# Tuning a minibinder against ribosomal protein bL28

The target was large ribosomal subunit protein bL28 from Pseudomonadota: MSRACELTGKTVQYGNNVSHANNKTRRRFLPNLCNVTLISEVMQQSYRLRISANAVRSVEHRGGLDNFLTKADDKELSQRARLLKRQIVKKKAEQAAA

The starting design was a 91-residue helical minibinder: SDDDEVSIKDVIELRRMFRRAAEEDGDEDAKEALRLLQRMQWTHPHSKKFRRLVRSMMRMVKESGGKLSKDAIRAMKRRLRVARRELDDDQ

The two are predicted to dock like this:
């Protein structure tokens, strides 16, 4: 089963293509995604997204959803996140022209 | 009213105020208040305690003309910290 972070598109899959050994020294922390409500200041909207804990930390560290999306390369983003990034960039351009 | 979600506009305004104080004035309480506000928005966007707190803080912002004193920011940080702790305890 694949789980995809709605911001980065990364899936958390345990390997299936080779034998998978349990290893006491490897921690099995968190493949799970969290549902969080993030705000775009540019769009003036909230978005409920299912994202990885790493993505949550990155959004927090960068000071919000807008900064996270605009600083990330498109190849690091999910399809949904790229669509949102394009909307944000367009809205910012409209606000600057007004 | 039945639309009891926290005001997105108010949350955005508060984030902007705390961010400016943190970046322009080096206010560490504002930096922490911004983090607390964001975490509560993530996890408790429908909480009555959170909504009331946001409204209360926005009244203070409006009365100050959009520039908060360091004492006001520290007080807001403390209220956010208490509210988050209480919401986490409520399940």
């Amino acid at each position: 089963m694949s789980r995809a972070c709605e911001l980065t598109g990364k899936t958390v899959q345990y390997g299936n293509n080779v034998s998978h050994a349990n290893n006491k020294t490897r921690r099995r922390f968190l493949p799970n995604l969290c549902n969080v409500t993030l705000i775009s200041e540019v769009m003036q909207q909230s978005y409920r997204l299912r994202i990885s804990a790493n993505a949550v930390r990155s959004v927090e560290h960068r000071g919000g959803l807008d900064n996270f999306l605009t600083k990330a390369d498109d190849k690091e983003l999910s399809q949904r996140a790229r669509l949102l990034k394009r909307q944000i960039v367009k809205k910012k351009a409209e606000q600057a022209a007004a | 009213s039945d639309d009891d979600e926290v005001s997105i506009k108010d949350v955005i305004e508060l984030r902007r105020m705390f961010r400016r104080a943190a970046e322009e004035d080096g206010d560490e309480d504002a930096k922490e208040a911004l983090r607390l506000l964001q975490r509560m928005q993530w996890t408790h966007p429908h909480s009555k305690k959170f909504r009331r707190l946001v409204r209360s803080m926005m009244r203070m912002v409006k009365e100050s003309g959009g520039k908060l004193s360091k004492d006001a920011i520290r007080a807001m940080k403390r209220r956010l910290r208490v509210a988050r702790r209480e919401l986490d305890d409520d399940q």

The site combined target strands carrying V36, T37, L38, I39 and Q45, a loop carrying E41, and a helix carrying V56 and E60. The binder's first helix lay over target I39 and E41, while its second reached across to V36 and E60. Nothing here was measured in an experiment: the structures and binding effects were all computed.

## Trial 1: I8T+R39Q+W42L

Binder I8 rested against target I39 and Q45, and R39 grazed target E60. W42 contacted target V36, L38, V56 and E60, and made a backbone hydrogen bond with T37. The combination was disfavored by the calculation and could not be placed reliably on the target. No single substitution could be blamed.

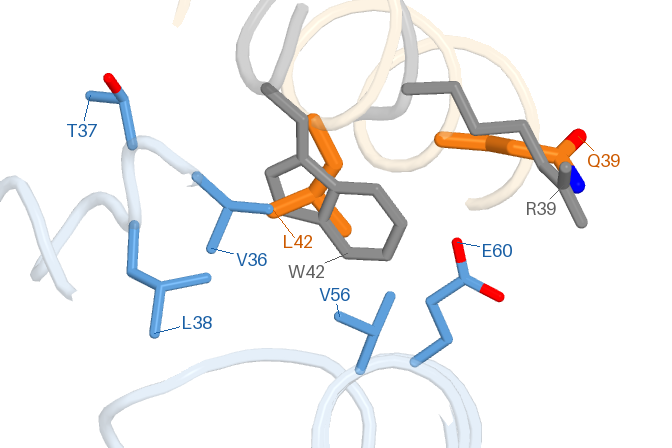
W42L and R39Q near target V36, T37, L38, V56 and E60, with old side chains in gray, new ones in orange and target residues in blue. These views use one predicted model apiece and draw its polar contacts as dashes; the text goes by what most predictions agree on, which may be fewer bonds.

## Trial 2: R19Y+P45E

Binder R19 formed a salt bridge with target E41, and P45, in a loop, brushed target T37. The modelled interface deteriorated sharply, leaving the binder's position uncertain. Removing a positive charge beside E41 may have hurt, though P45E could also have contributed.

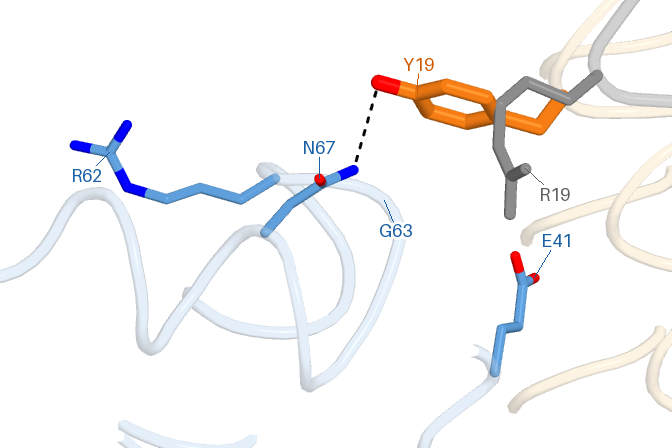
R19Y with target E41, R62, G63 and N67.

## Trial 3: I8Y

Binder I8, in the first helix, lay against target I39 and Q45. Tyrosine was predicted to impair binding, and no dependable arrangement emerged. Its long, flat ring may have fitted this spot less well than compact isoleucine.

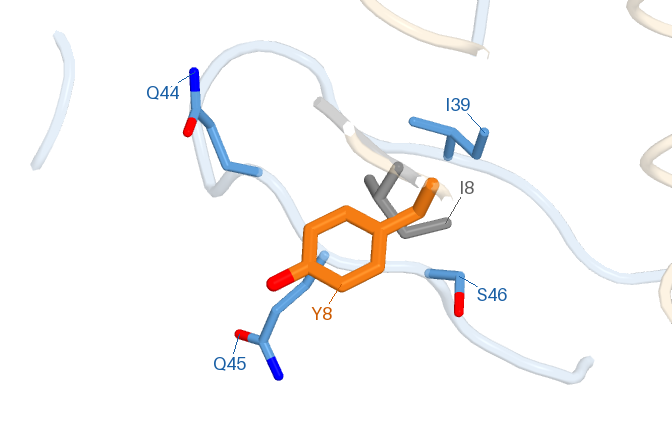
I8Y with target I39, Q44, Q45 and S46.

## Trial 4: W42A

Binder W42, in the second helix, spanned target V36, L38, V56 and E60 while its backbone bonded to T37. The calculation favored alanine, making this the best design so far. A42 kept the hydrogen bond and the V36 contact but gave up the others. Tryptophan may have crowded the site: touching more residues need not mean fitting better.

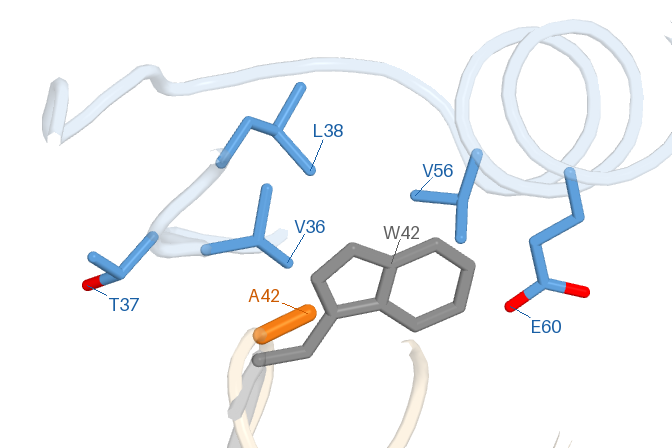
W42A with target V36, T37, L38, V56 and E60.

## Trial 5: A42N

Binder A42 touched target V36 and shared a backbone hydrogen bond with T37. With asparagine the modelled interface deteriorated, so alanine stayed. N42 preserved the bond but contacted target L38 instead of V36. A polar amide was probably a poorer neighbor for these hydrophobic residues than a methyl group.

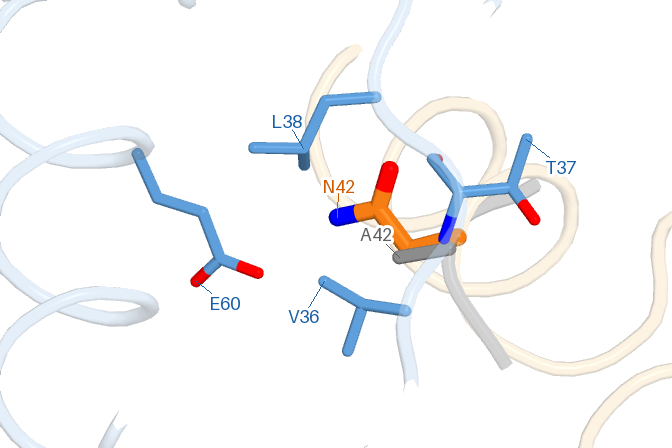
A42N with target V36, T37, L38 and E60.

## Trial 6: V11Y

Binder V11, in the first helix, leaned on target I39. Predicted binding was essentially unchanged, and valine was retained. Y11 still met I39, and binder I8 gained a contact with target Q44. There seemed to be room for a ring, but little reward for it.

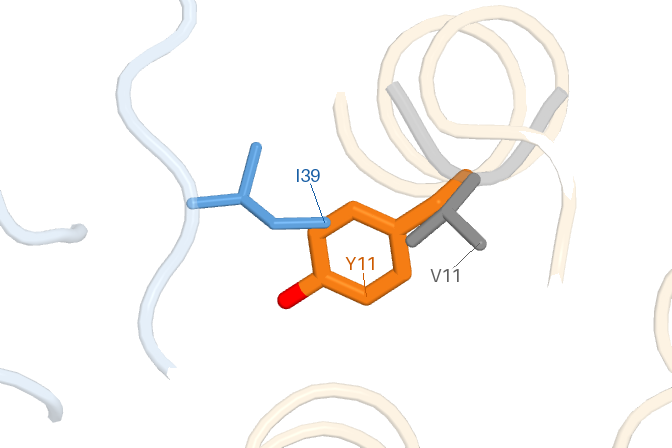
V11Y with target I39.

## Trial 7: Q38H+P45I

Binder Q38, in the second helix, only skimmed target E60, G63 and G64, while P45 now rested on target T37. The pair was predicted to improve binding and was carried forward. H38 hydrogen-bonded to the backbone of target V56 and lay against E60, I45 kept the T37 contact, and binder Q41 gained a hydrogen bond to the T37 backbone. Histidine's ability to both pack and donate a hydrogen bond may have helped, but neither substitution was tested alone.

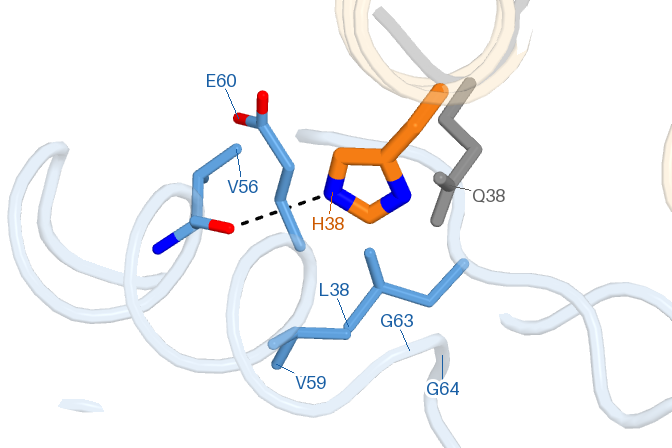
Q38H with target L38, V56, V59, E60, G63 and G64.

## Trial 8: R15M

Binder R15, in the first helix, formed a salt bridge with target E41. Methionine was strongly disfavored by the calculation. M15 made no consistent contact with the target, and binder I8 lost a contact with target S46. A long but uncharged side chain apparently could not replace arginine's grip on the carboxylate.

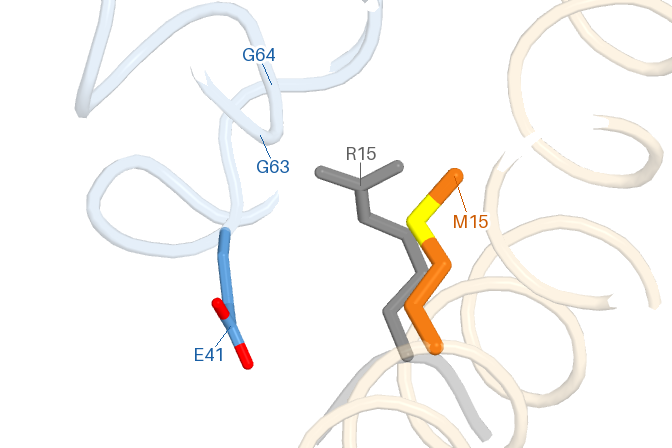
R15M with target E41, G63 and G64.

## Trial 9: R39D+Q41A+D89A

Binder R39 lay against target E60, while Q41 bonded to the target T37 backbone and touched I39. D89, in the fourth helix, had no lasting target contact. The modelled interface improved, and all three substitutions entered the best design so far. D39 merely grazed target V56, A41 brushed T37 and I39, and A89 stayed clear of the target. These thinner contacts did not explain the gain.

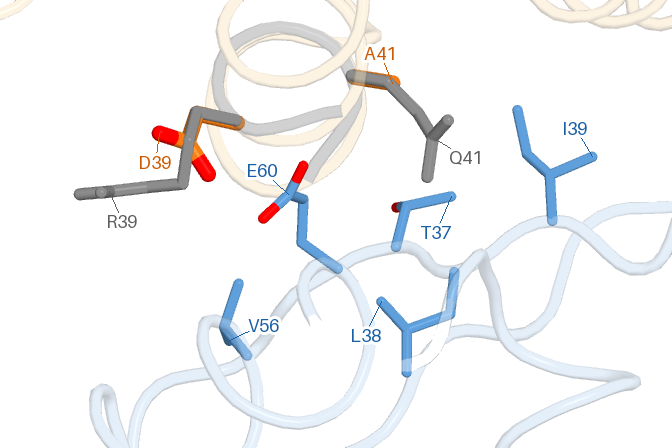
Q41A and R39D with target T37, L38, I39, V56 and E60.

## Trial 10: I12Y+A41H

Binder I12 nestled among target I39, E41 and Q44, and A41 lightly touched target T37 and I39. The pair was predicted to impair binding severely, and no trustworthy complex emerged. Both substitutions added bulk near target I39, so either might have caused crowding.

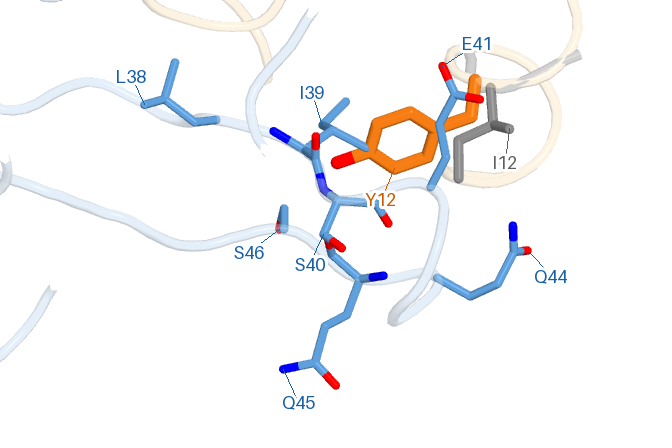
I12Y, laid onto the earlier design's pose, with target L38, I39, S40, E41, Q44, Q45 and S46.

## Trial 11: R15K

Binder R15 was still paired with target E41. With lysine the modelled interface deteriorated badly, and the binder's placement became unreliable. Since methionine had also fared poorly, neither charge nor length alone seemed sufficient. Arginine's guanidinium group probably mattered, as it reaches farther than lysine's amine and can engage both oxygens of a carboxylate.

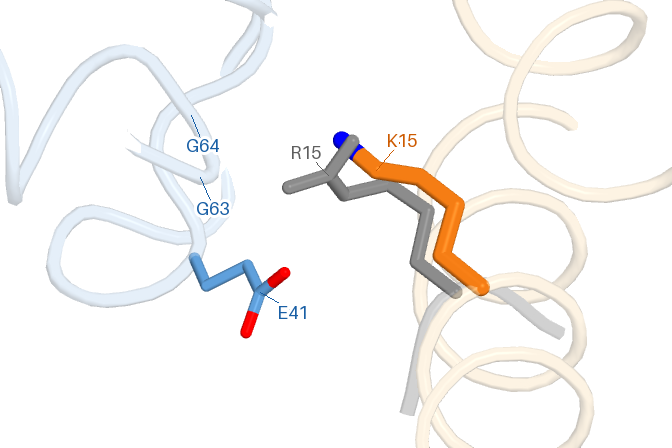
R15K with target E41, G63 and G64.

## Trial 12: I8T+A42G

Binder I8 contacted target I39, Q45 and S46, and A42 held its backbone hydrogen bond with target T37. The calculation strongly disfavored the pair and gave no clear binding arrangement. Threonine offers less hydrophobic surface than isoleucine, and glycine tends to loosen helices, so either could have been responsible.

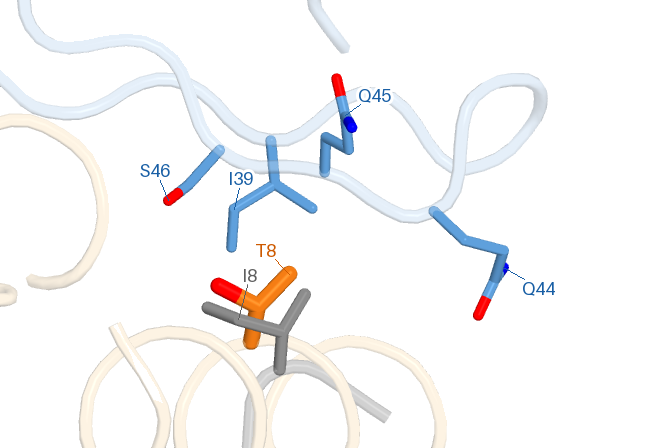
I8T with target I39, Q44, Q45 and S46.

## Trial 13: I8M+R19M+D39Q

Binder I8 sat against target I39, Q45 and S46, R19 paired with target E41, and D39 skimmed target V56. Together the substitutions were predicted to impair binding greatly, with the position left in doubt. Losing the R19 salt bridge was a plausible cause, as in trial 2, but again other changes accompanied it.

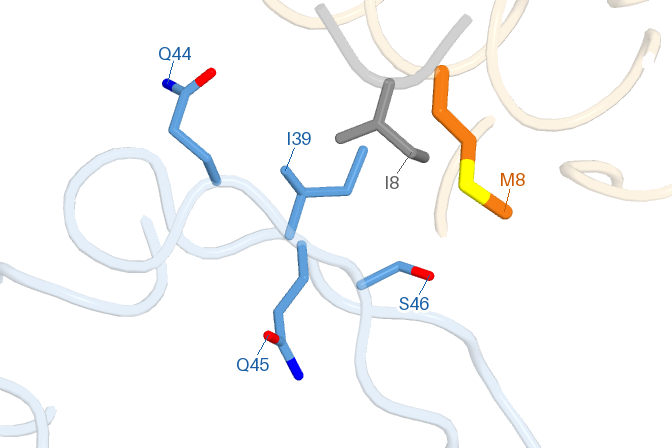
I8M, laid onto the earlier design's pose, with target I39, Q44, Q45 and S46.

## Trial 14: I12Y+R16H+R35N

Binder I12 touched target I39, E41 and Q44, R16 only grazed E41 at this stage, and R35 rested on target E60. The modelled interface deteriorated steeply, and the binder could not be located with any certainty. Tyrosine at 12 may have fitted poorly, and removing two arginines probably reduced attraction to the target's glutamates.

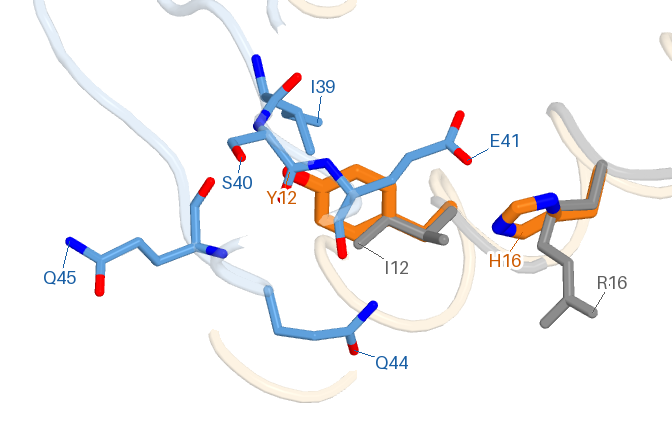
I12Y and R16H, laid onto the earlier design's pose, with target I39, S40, E41, Q44 and Q45.

## Trial 15: T43Y

Binder T43, in the second helix, just reached target V36. Tyrosine was favored by the calculation and joined the best design so far. Y43 lay against both target V36 and V56, its ring likely covering hydrophobic surface that threonine was too short to reach. W42 had once touched both valines, suggesting that position 43 offered a ring a better approach.

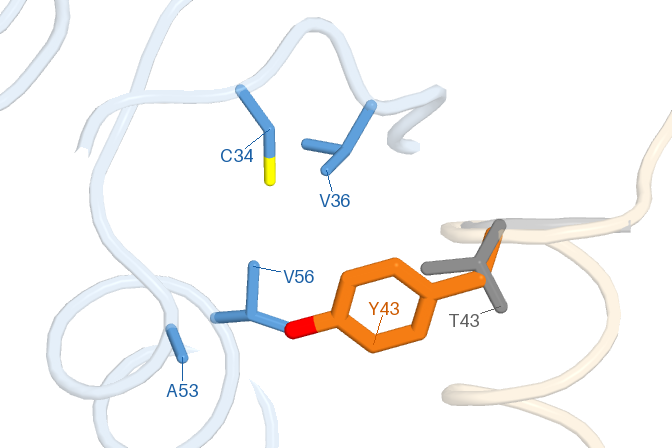
T43Y with target C34, V36, A53 and V56.

## Trial 16: R15W+H38N

Binder R15 made its salt bridge with target E41, while H38 bonded to the target V56 backbone and contacted V56, V59 and E60. The pair was predicted to impair binding heavily and yielded no credible placement. Given the earlier results at position 15, losing arginine could have been enough, leaving the effect of H38N unknown.

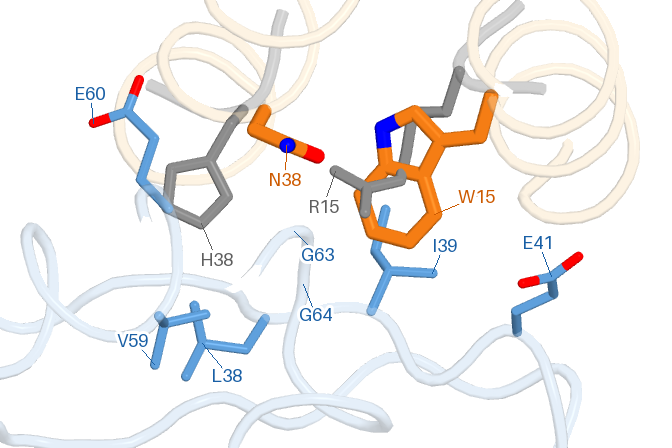
H38N and R15W with target L38, I39, E41, V59, E60, G63 and G64.

## Trial 17: I12H

Binder I12 lay between target I39, E41 and Q44. Histidine was strongly disfavored by the calculation, and the arrangement of the complex became uncertain. Along with the two I12Y combinations, this suggested that the spot suited a branched aliphatic side chain better than a ring bearing polar groups.

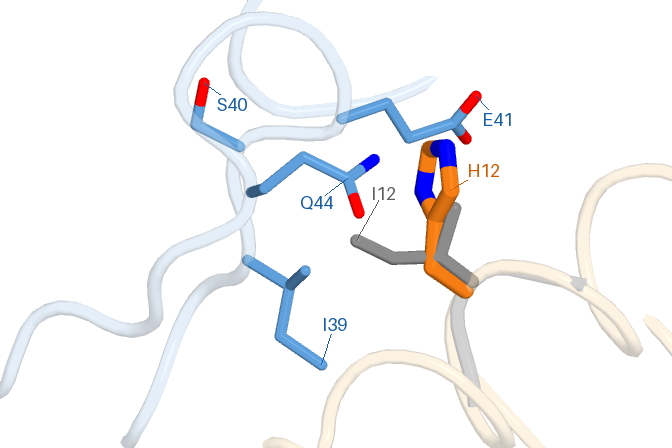
I12H, laid onto the earlier design's pose, with target I39, S40, E41 and Q44.

## What this target wants

The overall best design came from trial 15 and carried Q38H+R39D+Q41A+W42A+T43Y+P45I+D89A. Its interface was confidently modelled, and its predicted binding was far better than at the start.

Its sequence was: SDDDEVSIKDVIELRRMFRRAAEEDGDEDAKEALRLLHDMAAYHIHSKKFRRLVRSMMRMVKESGGKLSKDAIRAMKRRLRVARRELDADQ

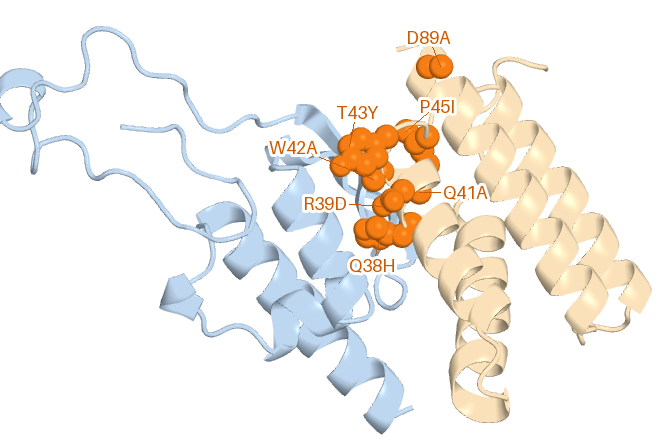
The final complex, with the target in pale blue, the binder in pale orange and side chains that differ from the start as orange spheres.

On the binder's first helix, the predictions favored isoleucines at 8 and 12 against target I39, with valine or tyrosine at 11. They also favored arginines at 15, 16 and 19, forming salt bridges with target E41. The evidence was clearest for R15, since R16 and R19 were only changed in combinations.

On the second helix, they favored a small alanine at 42, backbone-bonded to target T37, and a tyrosine at 43 covering target V36 and V56. Binder H38 bonded to the target V56 backbone, R35 rested on target E60, and I45 in the following loop touched target T37, though their individual contributions were not isolated.

The calculations argued against replacing binder R15, even with lysine, against tyrosine at 8 or histidine at 12, and against tryptophan or asparagine at 42.